# A nanobody against flavodoxin, substitution by substitution

The target is flavodoxin from Eubacteriales: MANILTVYYSKKGENYFDGKIKSISKGNTEIIAEMIQKNVGGDIFEIDRAIPYPNNYKECVKESVKEMKENARPKLKEYLDNLDKYDTIFVGYPSWCGTMPMVLFSFLENYNLESKTIIPFCTNEGSGMGSSEADLRRICKGAKVLDGLSIKGSEASKSEEIVSKWAKQRASL

The starting nanobody, numbered sequentially along its chain, is: QVQLQESGGGLVQPGGSLRLSCAASGTIRPLYAAGWYRQAPGKERELVASIAAEIVIKYAESVEGRFTISRDNVKNTLYLQMNSLKPEDTAMYYCRDEIRDSWGQGTQVTVSS

Every structure and every effect on binding described here comes from computation, not experiment.

## CDR1 and its neighboring loops

Step 1 is R29K/A53I in the nanobody, and the predicted call is far worse. In CDR1, R29 packs against target M68, G98 and T99, hydrogen-bonds to S131 and forms a salt bridge with D135. In CDR2, A53 rests on target V61. Lysine offers fewer hydrogen-bonding options and isoleucine needs more room, but the variant has no reliable pose to show which matters. The starting design remains the reference, the best design so far.

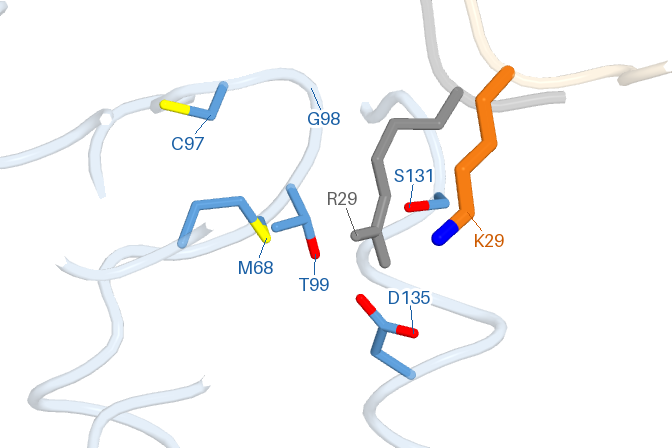
R29K near target M68, S131 and D135, with the old side chain gray, the new one orange and target residues blue. The close-ups each come from a single predicted structure, whose polar contacts are dashed; the text follows the consensus of the predictions, so the two can differ.

In step 2, what Y32W/D101E is predicted to produce is much tighter binding. Y32 in CDR1 touches target V65 and C97; the larger tryptophan also reaches V61 and W96, plausibly covering more nonpolar surface. In CDR3, the longer E101 keeps the salt bridge to target K69 and adds packing against it. Binder R96 no longer sits near that like charge, although R29 loses target T99 and A33 loses V65. Both substitutions enter the reference and share the credit.

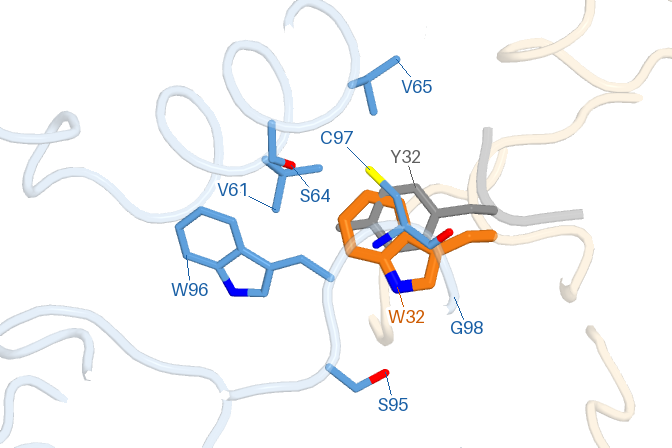
Y32W among target V61, V65, W96 and C97.

## The CDR2 tip and CDR1

In step 3, the I55G/K58E variant will presumably bind far more weakly than the reference. Binder I55 in CDR2 packs against target Y16 and I21, while binder K58 has no stable partner. The pair removes a nonpolar side chain and reverses a charge, but no dependable pose emerges to explain the drop. The reference stands.

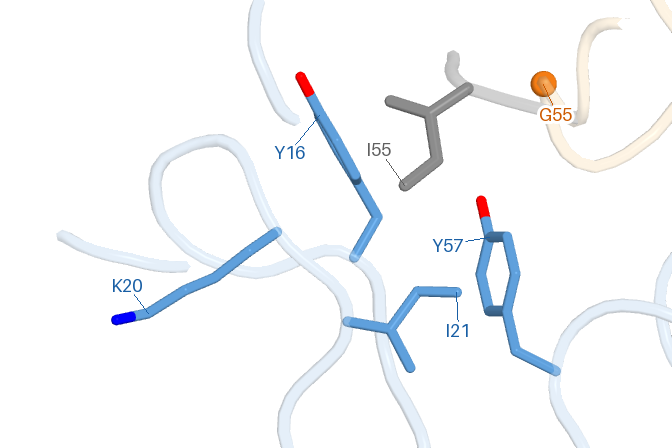
I55G near target Y16 and I21, overlaid on the earlier design's pose.

If P30H/I55V is made, in step 4, binding is predicted to be poorer. P30 in CDR1 lies against target G98 and G130; histidine keeps only G98, which R29 stops touching. V55 retains target Y16 and I21 and adds Y57. Giving up proline's compact, rigid ring may unsettle CDR1, though its effect is not isolated. Neither substitution is kept.

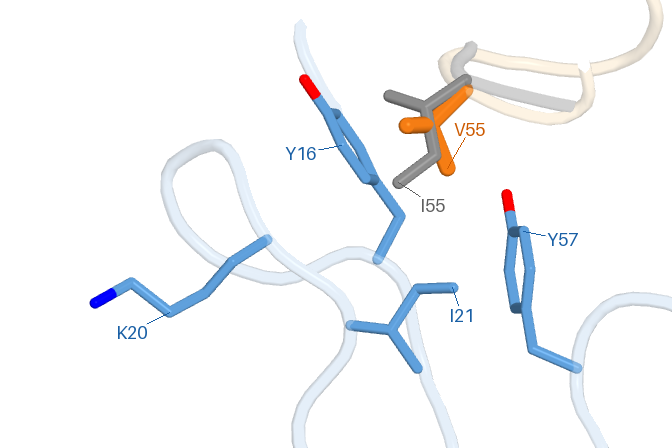
I55V beside target Y16, I21 and Y57.

For P30Y/W32E, step 5, the computed call is far worse. A bulky ring replaces the proline next to target G98 and G130, and a carboxylate replaces the indole on V61, V65 and W96. Burying a charge there would probably be costly, but the model cannot place this variant with confidence, and it is dropped.

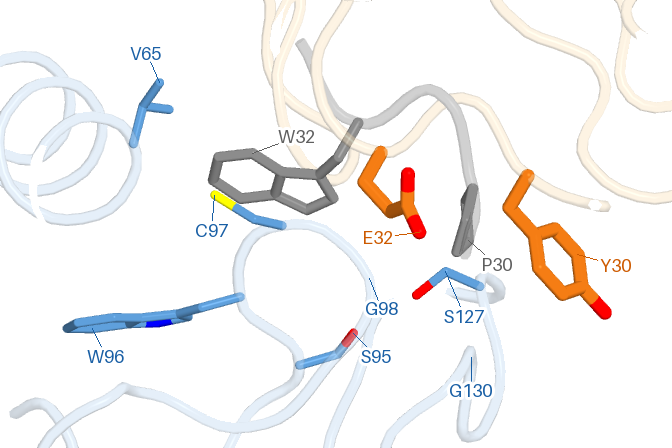
W32E/P30Y near target V65, W96, G98 and G130.

In step 6, W32Y/I55G is expected to produce much weaker binding. It shrinks the ring that reaches target V61 and W96 and removes the side chain on Y16 and I21. Trimming both patches may leave too little grip, although the pose is too uncertain to tell. The reference is unchanged.

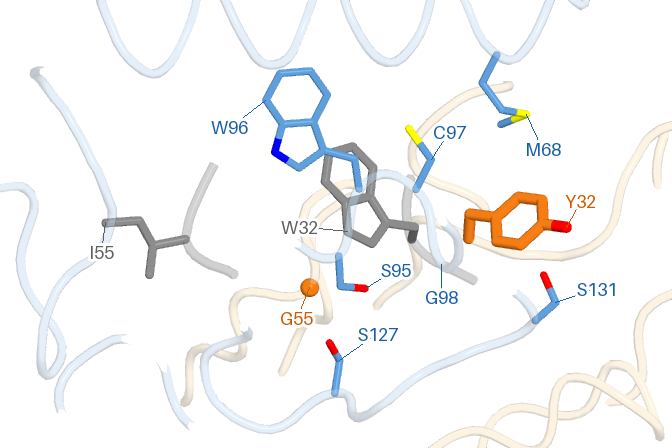
W32Y/I55G, with target W96, C97 and G98.

The R29Y/W32Y/I55W variant of step 7 will presumably bind far less well than the reference. It gives up the positive charge paired with target D135, reduces the ring on V65 and W96, and puts a large indole where isoleucine meets Y16 and I21. No trustworthy pose separates these effects, and all are discarded.

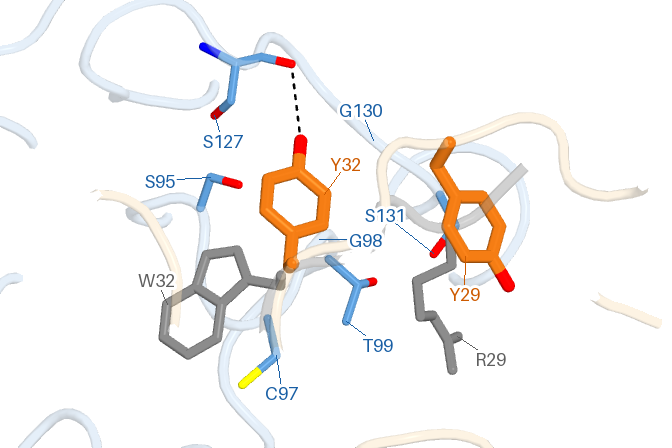
W32Y/R29Y near target C97, G98 and S131.

With R29A/W32Y/I55L, step 8, predicted binding is much poorer. A29 only grazes target G98 and S131, losing arginine's hydrogen bond, salt bridge and M68 packing. Y32 holds target V65, W96 and C97 but not V61, while A33 regains V65. L55 keeps target Y16 and I21 and adds Y57. The CDR1 losses are the likelier cause, and the reference stays.

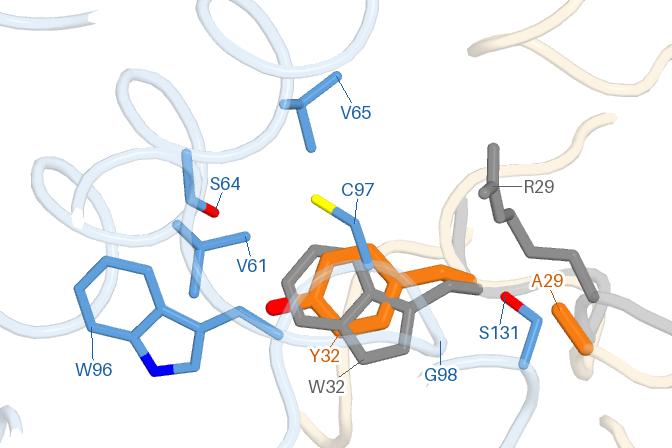
W32Y/R29A with target V61, V65, W96 and S131.

## Nonpolar contacts across the loops

Step 9 is I28V/E54M/I99L, and the predicted call is worse. Shortening I28 in CDR1 trades packing on target S131 for a glancing touch of G130. M54 in CDR2 keeps target Y16 and adds E125, while L99 in CDR3 keeps M68 and C97 and adds V65. The additions do not rescue the variant, perhaps because of the looser fit at 28 or the missing carboxylate at 54. It is set aside.

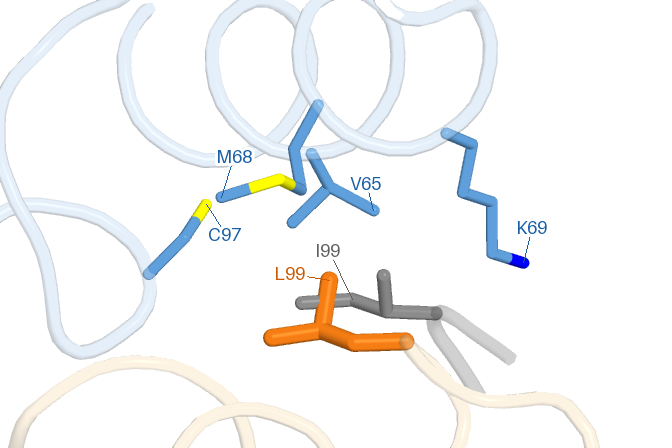
I99L against target V65, M68 and C97.

What W32N/E98D produces in step 10, by prediction, is far weaker binding. Small, polar asparagine replaces the ring spanning target V61, V65, W96 and C97, whereas E98 in CDR3 only brushes K69 before being shortened. That makes position 32 the stronger suspect, though no reliable pose confirms it. The reference holds.

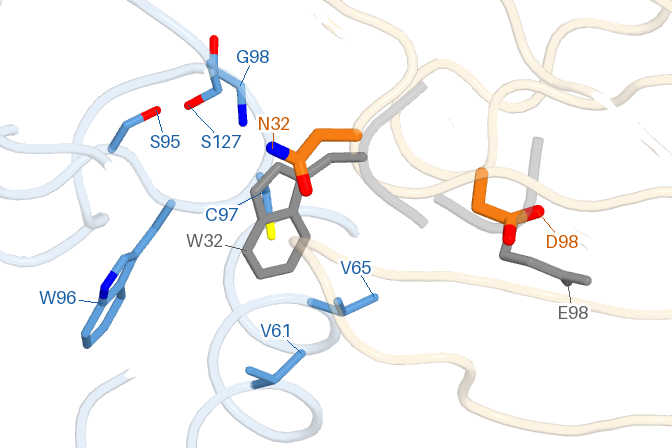
W32N/E98D, with target V61, V65, W96 and C97.

The W32F/I55Y/V56W variant of step 11 is expected to bind much more weakly than the reference. Position 32 stays aromatic but shrinks. Large rings replace I55, on target Y16 and I21, and V56, on target Y57, K58 and V61. Crowding in CDR2 is conceivable, but the binder's placement is uncertain. Nothing carries forward.

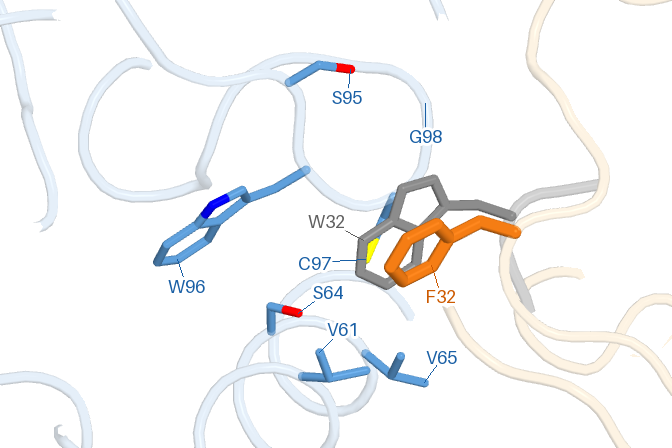
W32F beside target V61, V65 and W96.

If W32Y/I55D is made, in step 12, binding is likely to be far poorer. The smaller ring at 32 now comes with a charge facing target Y16 and I21, which offer it no countercharge. Again there is no credible pose to test that explanation, and the reference is retained.

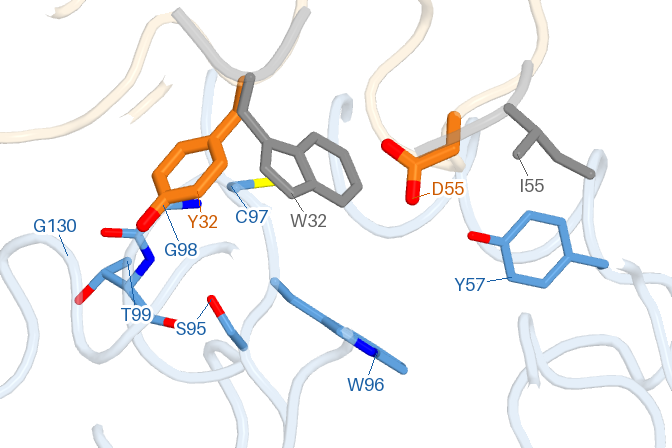
W32Y/I55D overlaid on the earlier design's pose, with target Y57, W96 and C97.

## CDR2 and the surface around target Y57

For A53G/I55G/V56L, step 13, the computed call is better. G53 only skims target Y57 and V61, where alanine packed, and G55 loses I21 and barely meets Y16. L56 preserves valine's contacts with target Y57, K58 and V61. The gain appears at unchanged binder E54, which now packs on target N124, hydrogen-bonds to the E125 backbone and uses its own backbone to bond to Y57.

The flanking glycines may let the loop settle E54 into this polar site. I55G also appeared in steps 3 and 6, so its effect seems to depend on the accompanying substitutions. The whole set becomes the reference.

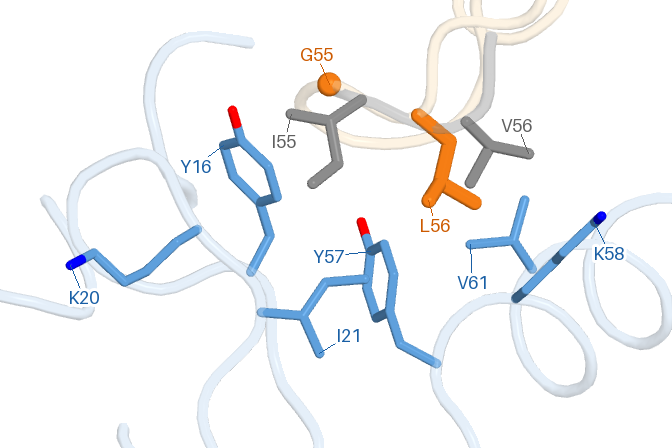
V56L/I55G near target Y16, I21, Y57, K58 and V61.

In step 14, A52M/K58E is predicted to produce tighter binding. In CDR2, methionine packs on target V61, which alanine hardly reached. Binder K58 had no steady contact, but E58 forms a salt bridge with the target's K58. E54 gains a hydrogen bond to the target G126 backbone, and R29 gains packing on S131, while CDR1 gives up some packing on M68, G98 and G130. Charge pairing and a closer nonpolar fit plausibly help, though K58E was also part of step 3. Both substitutions join the reference.

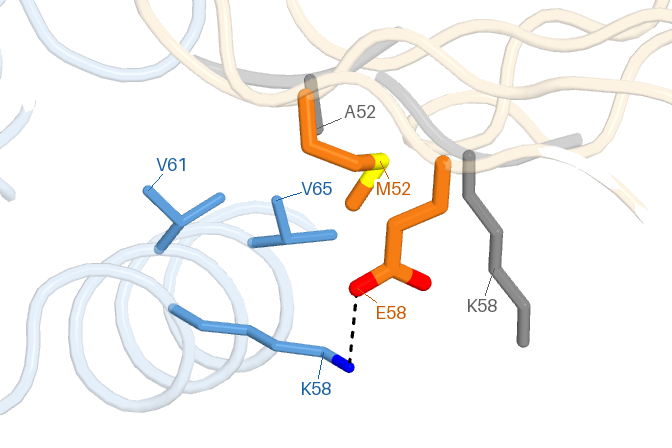
A52M/K58E beside target K58, V61 and V65.

The W32S/E54F variant of step 15 will presumably bind far more weakly than the reference. S32 packs on target C97 and hydrogen-bonds to its backbone, but abandons V61, V65 and W96. F54 keeps the backbone bond to target Y57 and packs around C60, V61, S64 and W96, forfeiting glutamate's hydrogen bonds to E125, G126 and S127. Binder R29 also ends up near the like charge of target R138. The new contacts apparently cannot replace the old, and the reference stays.

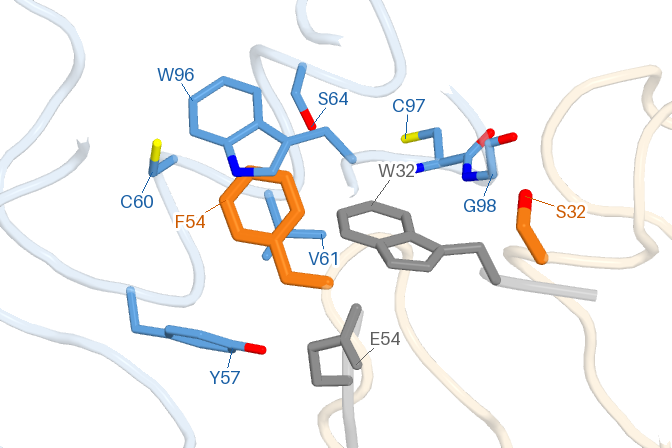
E54F/W32S among target Y57, V61, W96 and C97.

With R29Y/G55R/L56W, step 16, predicted binding is much poorer. Y29 packs on target M68, T99 and S131, but offers D135 a neutral hydrogen bond in place of a salt bridge. R55 packs on target Y16, which glycine only grazed. W56 keeps target K58 and trades Y57 for V61 and K62. Binder E54, N73 and E98 lose hydrogen bonds to target Y57, G126 and K69, respectively. Lost charge pairing and a displaced CDR2 could both contribute. The variant is not kept.

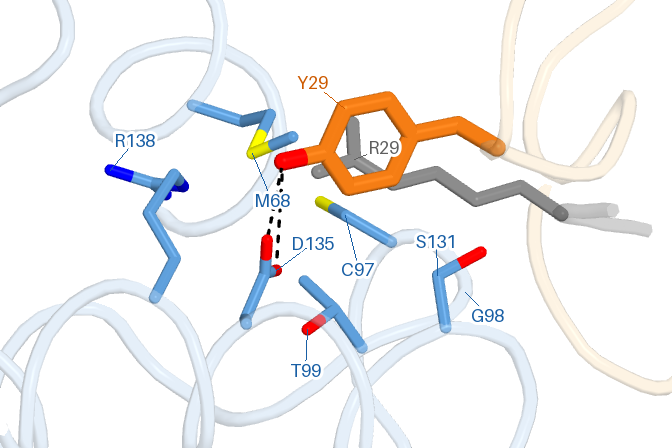
R29Y near target M68, T99, S131 and D135.

## The whole interface

The best design is the reference from step 14, carrying Y32W/A52M/A53G/I55G/V56L/K58E/D101E. Its modelled interface is confident, and its predicted binding is far better than that of the start.

Its sequence is: QVQLQESGGGLVQPGGSLRLSCAASGTIRPLWAAGWYRQAPGKERELVASIMGEGLIEYAESVEGRFTISRDNVKNTLYLQMNSLKPEDTAMYYCRDEIRESWGQGTQVTVSS

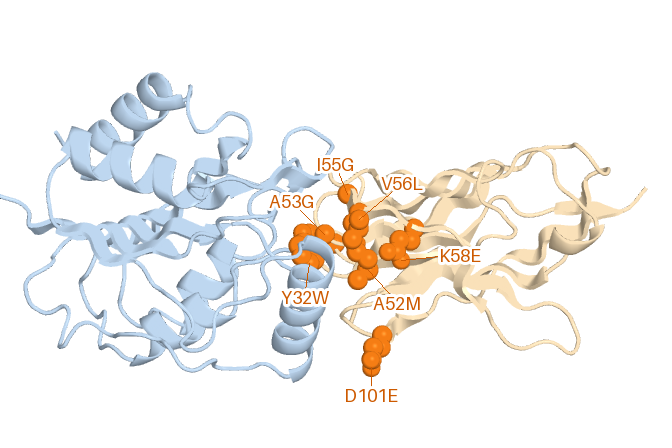
The final complex, with the target pale blue, the binder pale orange and side chains that differ from the start as orange spheres.

The predictions favor a large aromatic side chain at binder position 32, with tryptophan spanning target V61, V65, W96 and C97. Aliphatic side chains extend the packing: M52 on target V61, L56 on Y57 and K58, and I99 on V65, M68 and C97. In CDR1, I28 and P30 fit against the target's glycine- and serine-rich loops.

Around that packing, they favor complementary charges: binder R29 with target D135, E58 with target K58, and E101 with target K69. Glutamate at 54, flanked by glycines, hydrogen-bonds to the target's E125–S127 loop, aided by framework N73.

They disfavor variants that shrink W32, replace R29, P30 or E54, or put bulky rings at 55 or 56. Every substitution was tried alongside others, so these preferences apply most safely to the combinations seen here.